Antibody Fv substitutions against a Parcubacteria CSD domain-containing protein

The starting design was an antibody Fv with no reliably predicted placement on its target, a cold-shock domain (CSD) containing protein from the Parcubacteria group. All structures and binding effects described here were computed rather than measured, and may be mistaken.

Target sequence: MPKKEFGTVKFYNIAKSYGFIESDGKDDIFFPFKAFADDVTAGDVRKLKGAKVEFTTEPGKEGKVFVKNLRPVSAKK

Starting design: VH: QVQLVQSGAEVKKPGASVKVSCKAFGYTFTDYYIHWVRQAPGQGLEWVGWILDDDGNARYAQKFQGRVTMTRDTSISTAYMELSRLRSDDTAVYYCARNGDSSIFPLASWGQGTMVTVSS VL: DIQMTQSPSSVSASVGDRVTIACQASQYIYDYVNWYQQRPGKAPQLLIYKASNLQSGVPSRFSGSGSGTDFTLTINSLQPEDFATYYCQQQYDGASTFGGGTKLEIK

Predicted complex (target, then binder):
């Protein structure tokens, strides 16, 4: 099972369908539309800037990572 | 009950513009993608683009970039697609469609379609 | 743009038959494929989303499968109301393209 990771969305460009996740002390992580979990709603997308998110990563070529299963989290959840 | 009701058929000459409306009923309009999909007579479906919110966040298929504008008016729960510099091969039924309540991926609800005919 | 190649373009079948419709993407798109049914003179209706998820209210005789570039829609035990045109749609990068359609006709 891939380990669940957490971060905060720095921004999401709705029209171009990509964004970045920021994490403490690390480079920002690119994510495209395909990173979204199956249950992400349009309401989630509209509120994505600054949202806390959970996700997993897969290793890519040349040290890159691919974000998957990205969804917002609530403070209580 | 979700319902998308589109404006009536249009007949246009080449070079003109057309603006099709899609009025939403039965749900809170503001937090859904509205997609536009067209179908020429006897042909398949062709995606035109989508609009998400009031800030003009929209995305268009490359083929239509520069000729299509999608807008919406939340005060009347209505989305619009305007296509300019019309030519005869723009003759098609134009559908609006909305994503599902629990996911952005499917086009779960569709309007009845608007026939746009472009002829000289 | 990602192209979706649908096959066959038409198929004749009888009530009770099993039919499989194929869709092939021009690049790897994981499972970002939806399937739609369109009856003559009607708007399309969603059947399957994300390759294999059955939309609420769609009969269980419809199923979808595939990942990567090759996807199928299967209809088990055809019913009279299933004679329609079927479209696949990719939604990989937020934009979309449809396949050319498969017309399913009564034999």
């Amino acid at each position: 099972m891939p380990k669940k990771e957490f971060g905060t969305v720095k921004f999401y460009n709705i029209a171009k369908s990509y964004g970045f996740i920021e994490s403490d002390g690390k480079d920002d992580i690119f994510f495209p539309f395909k990173a979204f979990a199956d249950d992400v709603t349009a309401g989630d997308v509209r509120k994505l800037k600054g949202a806390k998110v959970e996700f997993t990563t897969e290793p890519g070529k040349e040290g890159k990572v691919f974000v998957k299963n990205l969804r917002p989290v609530s403070a209580k959840k | 009950q979700v319902q998308l009701v589109q404006s009536g058929a249009e007949v246009k000459k080449p070079g003109a513009s057309v603006k099709v409306s899609c009025k939403a009923f039965g749900y809170t309009f503001t937090d859904y993608y509205i997609h536009w999909v067209r179908q020429a007579p006897g042909q398949g479906l062709e995606w035109v683009g989508w609009i998400l919110d009031d800030d003009g966040n929209a995305r268009y298929a490359q083929k239509f970039q520069g000729r299509v504008t999608m807008t919406r008016d939340t005060s009347i729960s209505t989305a619009y697609m305007e296509l300019s510099r019309l030519r005869s091969d723009d003759t098609a039924v134009y559908y609006c469609a909305r994503n599902g309540d629990s996911s952005i991926f499917p086009l779960a609800s569709w309007g009845q379609g608007t026939m746009v005919t472009v002829s000289s | 743009d990602i192209q979706m190649t649908q096959s066959p373009s038409s198929v004749s079948a009888s009530v009770g038959d099993r039919v499989t419709i194929a869709c092939q993407a021009s690049q790897y798109i994981y499972d970002y494929v939806n399937w739609y049914q369109q009856r003559p003179g009607k708007a399309p209706q969603l059947l399957i989303y994300k390759a294999s998820n059955l939309q609420s209210g769609v009969p269980s005789r419809f199923s979808g499968s595939g990942s990567g570039t090759d996807f199928t829609l299967t209809i088990n035990s055809l019913q009279p109301e299933d004679f329609a045109t079927y479209y696949c749609q990719q939604q990989y990068d937020g934009a979309s393209t449809f396949g050319g359609g498969t017309k399913l006709e009564i034999k």

Residues are numbered sequentially along each chain, without an antibody numbering scheme. Each round was built on and compared with the reference, meaning the best design up to that point.

1. Heavy-chain p.Leu52Gly with light-chain p.Tyr32Asp ranked lower than the starting design. Both substitutions removed nonpolar surface, and the second added a negative charge. Neither design had a dependable pose, so contacts could not explain the difference.

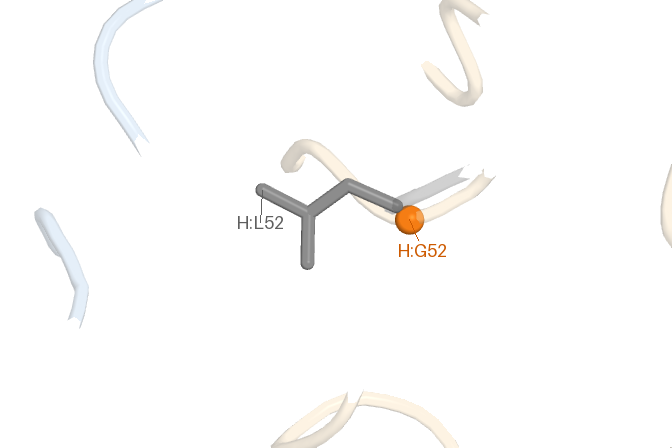
Heavy-chain p.Leu52Gly, with the old binder laid onto the new pose, the old side chain in gray and the new residue in orange; target residues, blue in close-ups, are too distant to appear. Dashes in these pictures mark polar contacts in a single prediction; the text follows the consensus of the predictions, so the two can differ.

2. Heavy-chain p.Asp31Glu came out behind in the prediction. The substitution kept the negative charge in CDR-H1 but lengthened the side chain by one carbon. Placement remained uncertain, leaving no structural explanation, and the starting design stayed as the reference.

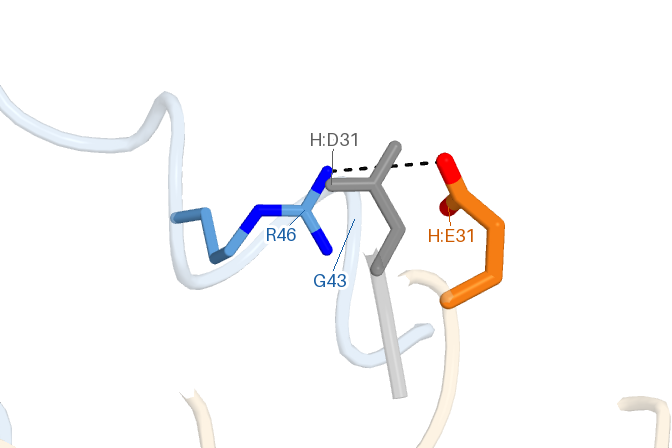
Heavy-chain p.Asp31Glu with target Gly43 and Arg46.

3. Heavy-chain p.Leu52Trp with light-chain p.Tyr32Asp was predicted to weaken binding. This put a large aromatic ring in CDR-H2, again without a settled pose. Because rounds 1 and 3 shared the CDR-L1 aspartate, neither isolated the effect of size at heavy-chain position 52.

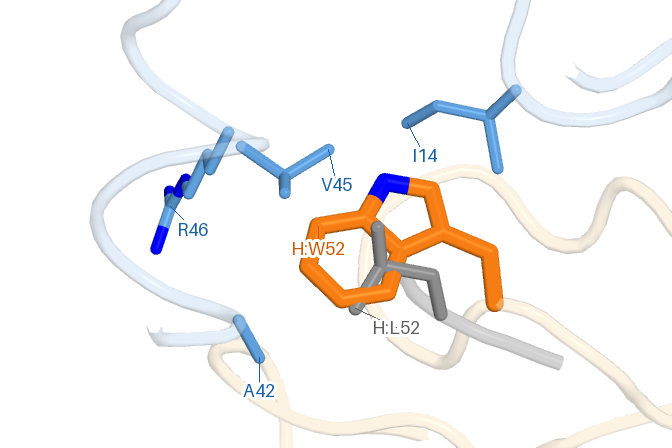
Heavy-chain p.Leu52Trp with target Ile14, Ala42, Val45 and Arg46.

4. Heavy-chain p.Phe105Arg with light-chain p.Tyr92Phe came out far ahead in the prediction and became the reference. The Fv now had a defined position on the target. In CDR-H3, Arg105 lay against target Phe33 and hydrogen-bonded to the backbone of Phe33 and Phe36. In CDR-L3, Phe92 rested on target Lys34, and their backbones shared a hydrogen bond. Arginine can donate hydrogen bonds to exposed carbonyls, which a phenylalanine side chain cannot, so it plausibly helped fix the pose. The light-chain change kept the ring and removed only a hydroxyl. Since the two arrived together, neither could be given the credit alone.

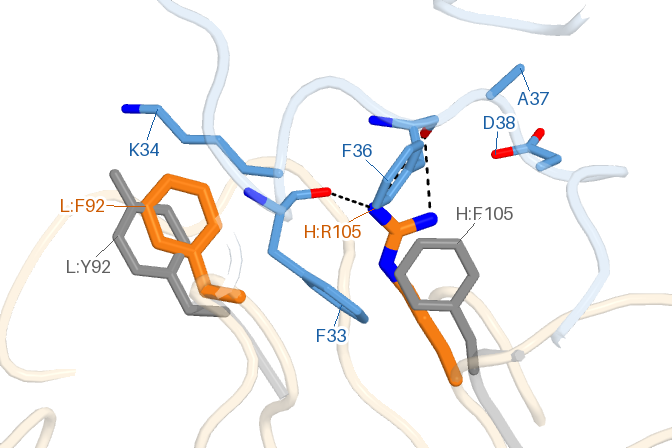
Heavy-chain p.Phe105Arg and light-chain p.Tyr92Phe with target Phe33, Lys34, Phe36, Ala37 and Asp38.

5. Heavy-chain p.Ala58Thr ranked far lower than the new reference. Ala58 in CDR-H2 had only grazed target Ala15, yet with threonine there the complex lost its reliable pose. So slight a contact seemed unlikely to account for this. The larger, branched side chain may instead have disturbed the shape of the loop.

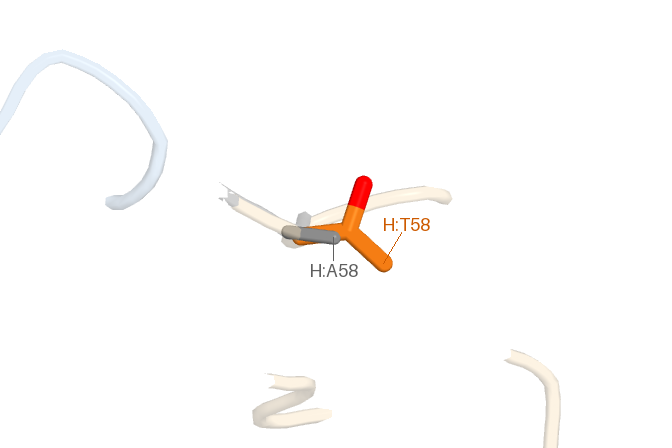
Heavy-chain p.Ala58Thr, with no target residue near enough to be drawn.

6. Heavy-chain p.Asn57Gly was predicted to strengthen binding and was carried forward. Asn57 in CDR-H2 had packed against target Ile14, which glycine only brushed. Elsewhere, heavy-chain Asp31 gained a backbone-to-backbone hydrogen bond with target Gly43, and light-chain Gln91 came to rest on target Phe33. Removing the side chain, or freeing the backbone, may have let the Fv seat itself better at the cost of some local packing.

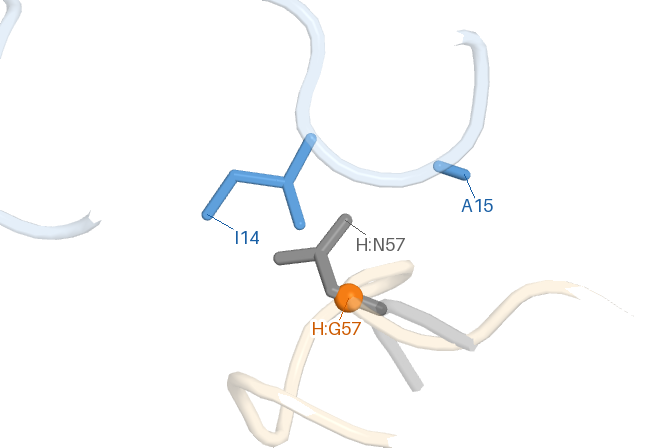
Heavy-chain p.Asn57Gly with target Ile14 and Ala15.

7. Heavy-chain p.Gly56Glu/p.Ser103Asn ranked higher, and both substitutions entered the reference. In CDR-H2, Gly56 had been in faint contact with target Ala15, and Glu56 was just as lightly in touch with Ile14 and Ala15. In CDR-H3, Asn103 skimmed target Asp38 and Val40, as serine had. Polar side chains generally suit the solvent-exposed rim of an interface, but these contacts neither explained the gain nor showed which substitution produced it.

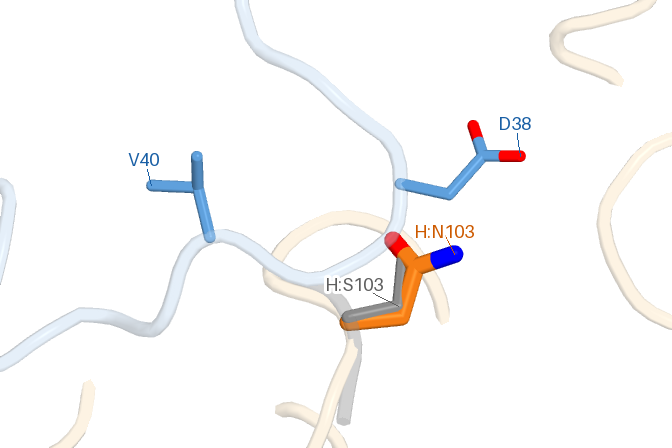
Heavy-chain p.Ser103Asn with target Asp38 and Val40.

8. With heavy-chain p.Tyr33Asp/p.Leu52Arg, the design came out far behind in the prediction. In the reference, Tyr33 of CDR-H1 covered target Ala42, while Leu52 of CDR-H2 nestled among target Ile14, Ala42, Val45 and Arg46. The variant could no longer be placed with confidence. Charged groups are costly to bury and probably suited this largely nonpolar patch poorly, and the new arginine would also have been close to the like charge of target Arg46.

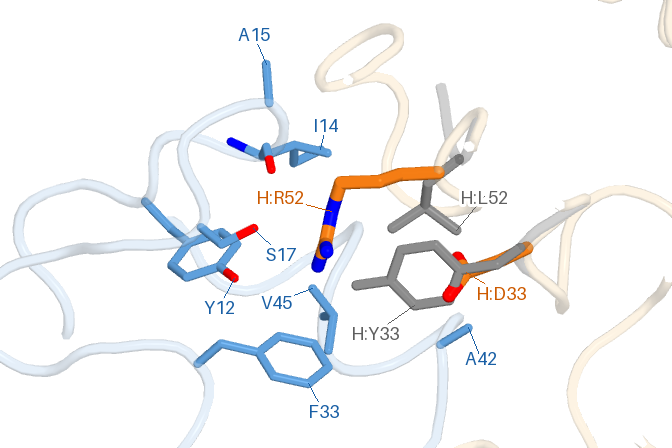
Heavy-chain p.Tyr33Asp/p.Leu52Arg laid onto the earlier design's pose, with target residues including Ile14, Ala15, Ala42 and Val45.

9. Light-chain p.Tyr32Arg/p.Gly94Asn was predicted to weaken binding greatly. Tyr32 in CDR-L1 had lain along target Lys34 and hydrogen-bonded to its backbone, whereas arginine formed a salt bridge with target Asp38. Gly94 in CDR-L3 had scarcely reached target Ser17 and Phe33, and asparagine packed against Phe33. Meanwhile heavy-chain Arg59 lost its packing on target Ala15 and its hydrogen bond to Ser17, and heavy-chain Ile104 came away from target Phe36. The new salt bridge apparently did not make up for losses spread over both chains.

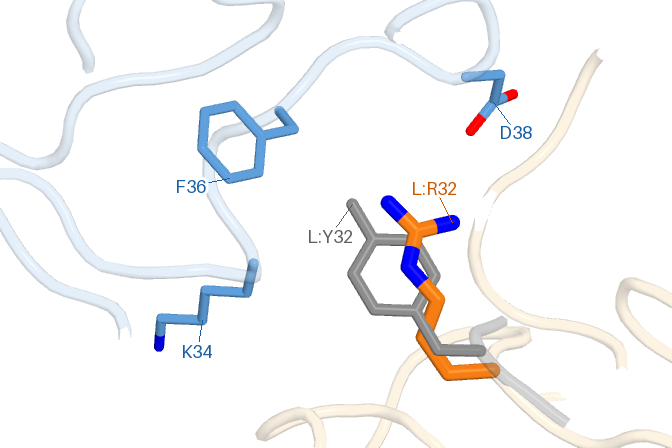
Light-chain p.Tyr32Arg with target Lys34, Phe36 and Asp38.

10. Heavy-chain p.Glu56Leu ranked lower, so glutamate stayed. Glu56 had made glancing contact with target Ile14 and Ala15, and leucine kept only the touch on Ala15. A likely reading was that this rim position offered a hydrophobic side chain little to bury against, while glutamate could remain comfortably solvated.

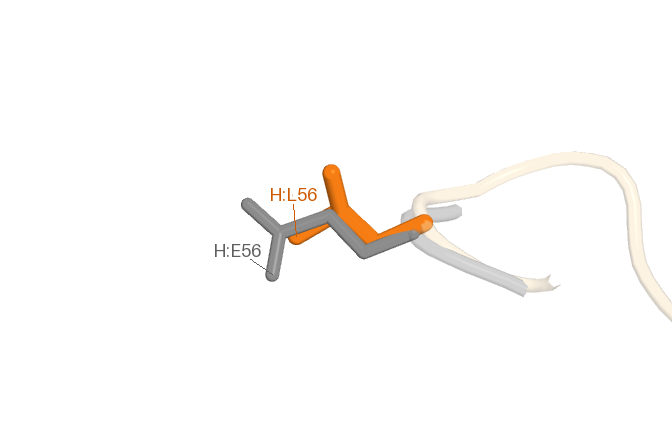
Heavy-chain p.Glu56Leu, with no target residue within drawing distance.

11. Light-chain p.Asp93Ile/p.Gly94Ser fell far behind the reference in the prediction. Both original CDR-L3 residues had lightly touched target Ser17 and Phe33. Ile93 retained only a marginal contact with Phe33, while Ser94 packed against that ring and hydrogen-bonded to Ser17. Heavy-chain Arg59 lost its own bond to Ser17, and light-chain Tyr30 and Gln91 lost their packing on target Lys34 and Phe33, respectively. The new serine may have competed with Arg59 for the same partner, although removing the neighbouring aspartate could also have mattered.

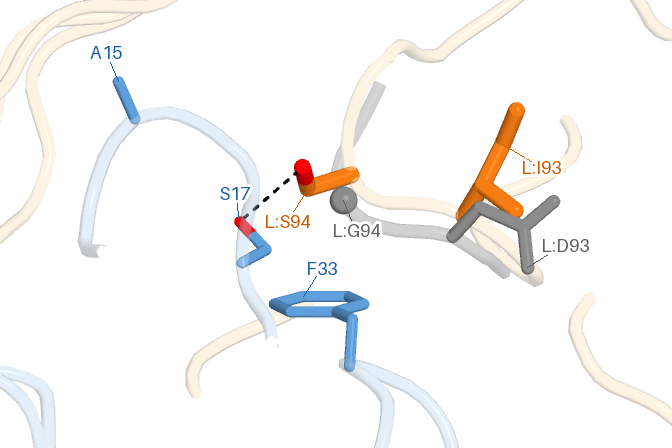
Light-chain p.Asp93Ile/p.Gly94Ser with target Ala15, Ser17 and Phe33.

12. Heavy-chain p.Ala58Thr, now made on the reference from round 7, ranked far lower. This time the pose survived, and threonine grazed target Ala15 much as alanine had. Heavy-chain Asp53 gained a salt bridge with target Arg46, but heavy-chain Trp50 and Arg59 both lifted off target Ala15, and light-chain Gln91 left target Phe33. This suggested an indirect effect, in which added bulk at position 58 shifted the neighbours that did the packing.

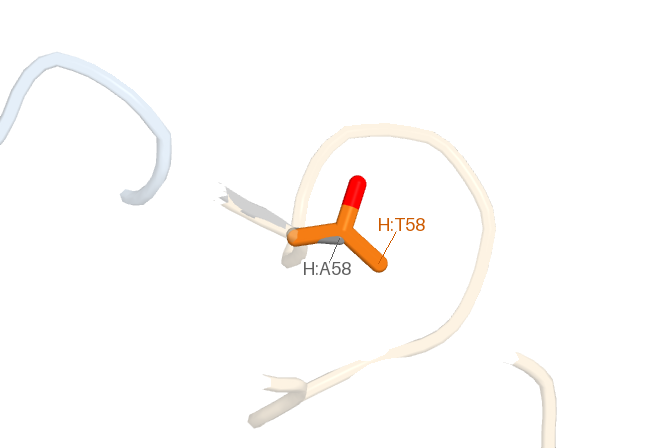
Heavy-chain p.Ala58Thr, with the target too far away to be drawn.

13. A large weakening of binding was predicted for heavy-chain p.Leu52Glu/p.Arg59Trp. Leu52 had occupied the patch around target Ile14 and Val45, and Arg59 had rested on target Ala15 while hydrogen-bonding to Ser17. The variant had no trustworthy pose. Glutamate probably fitted the nonpolar patch poorly, and tryptophan lacks the flexible reach of arginine. Both signs of charge at position 52 had now accompanied a lost pose, though each came with a second substitution.

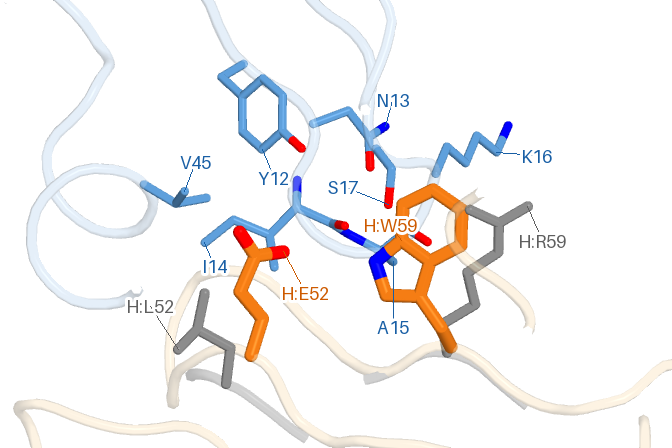
Heavy-chain p.Leu52Glu/p.Arg59Trp laid onto the earlier design's pose, with target residues including Ile14, Ala15, Ser17 and Val45.

14. Heavy-chain p.Ser102His came out about level with the reference and was not adopted. Serine and histidine at this CDR-H3 position both made only slight contact with target Asp38, Asp39 and Val40. There seemed to be room for the ring, but it found no new interaction with this acidic loop.

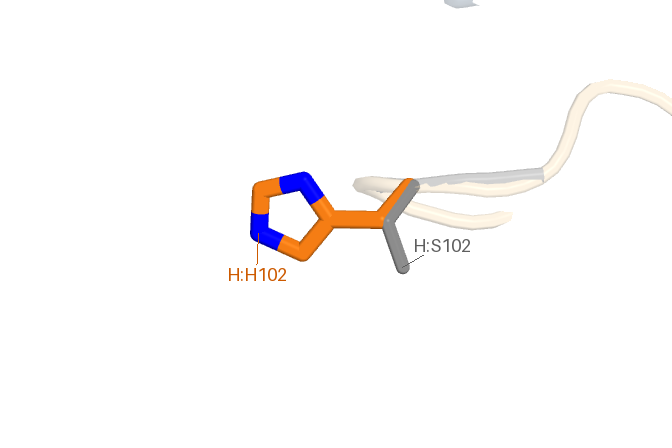
Heavy-chain p.Ser102His, with no target residue close enough to appear.

15. Light-chain p.Tyr30Phe/p.Gly94Asp ranked far lower. Tyr30 in CDR-L1 had packed against target Lys34 and Lys68, whereas phenylalanine lay against target Phe66. Asp94 pressed on target Ser17 and Phe33, which glycine had only brushed, and hydrogen-bonded to Ser17. Heavy-chain Arg59 lost its hold on target Ala15 and Ser17, and light-chain Tyr32 lost its packing on target Lys34. Every replacement of Gly94 had thus coincided with loss of the Arg59 hydrogen bond. That pointed to crowding near Ser17, although none was tested alone.

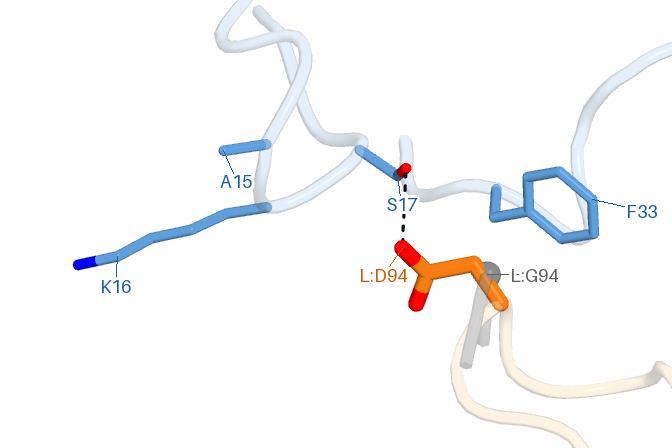
Light-chain p.Gly94Asp with target Ala15, Lys16, Ser17 and Phe33.

16. Heavy-chain p.Ala58Ile came out far behind in the prediction. Like alanine, isoleucine hardly met target Ala15, and the losses appeared in other loops. Heavy-chain Arg105 lost its hydrogen bond to the backbone of target Phe36, light-chain Gln91 left target Phe33, and light-chain Phe92 lost its backbone bond with target Lys34. Isoleucine and threonine both branch close to the backbone, and such bulk here may have altered how the whole Fv sat.

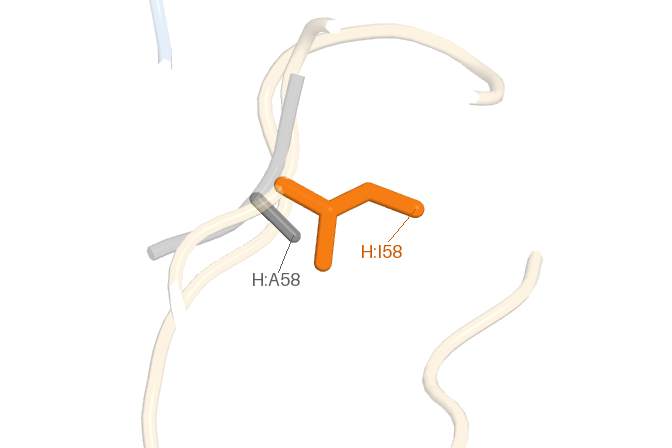
Heavy-chain p.Ala58Ile, with no target residue near enough to be shown.

The best design overall was the reference from round 7, carrying heavy-chain p.Gly56Glu/p.Asn57Gly/p.Ser103Asn/p.Phe105Arg and light-chain p.Tyr92Phe. It ranked far higher than the starting design, and its interface was predicted with moderate confidence.

Final design: VH: QVQLVQSGAEVKKPGASVKVSCKAFGYTFTDYYIHWVRQAPGQGLEWVGWILDDDEGARYAQKFQGRVTMTRDTSISTAYMELSRLRSDDTAVYYCARNGDSNIRPLASWGQGTMVTVSS VL: DIQMTQSPSSVSASVGDRVTIACQASQYIYDYVNWYQQRPGKAPQLLIYKASNLQSGVPSRFSGSGSGTDFTLTINSLQPEDFATYYCQQQFDGASTFGGGTKLEIK

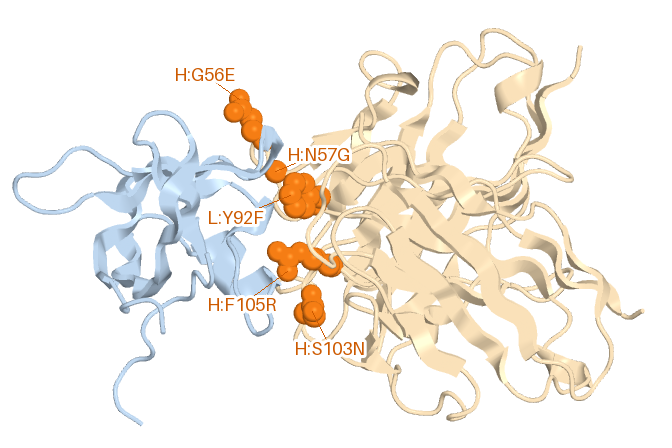
The whole final complex, with the target in pale blue, the binder in pale orange and the side chains that differ from the start as orange spheres.

The predictions favored a binder that held the target from Phe33 to Phe36 through backbone hydrogen bonds and close packing. Heavy-chain Arg105 supplied a long hydrogen-bond donor, and light-chain Tyr30, Tyr32 and Phe92 gathered aromatic residues around target Lys34. Three positions that were never varied also took part in the model: light-chain Gln91 on target Phe33, hydrophobic heavy-chain Ile104 against target Phe33, Phe36, Thr41 and Ala42, and basic light-chain Lys50 paired with target Asp38.

On the patch formed by target Ile14, Ala15, Ala42 and Val45, the favored design used aromatic or aliphatic side chains, namely heavy-chain Tyr33, Trp50 and Leu52. Polar contacts bordered them. Heavy-chain Arg59 bonded to target Ser17, while target Arg46 met a salt bridge from heavy-chain Asp31, a backbone hydrogen bond from Thr30 and packing from Asp53.

Beside these contacts, the predictions favored small residues, with glycine at heavy-chain 57, alanine at heavy-chain 58 and probably glycine at light-chain 94. They also preferred glutamate to leucine at heavy-chain 56. They argued most directly against branched side chains at heavy-chain 58 and, from paired substitutions only, against charges at heavy-chain 33 and 52 or light-chain 32. An added salt bridge or hydrogen bond brought no predicted benefit in the rounds where established contacts were lost along with it.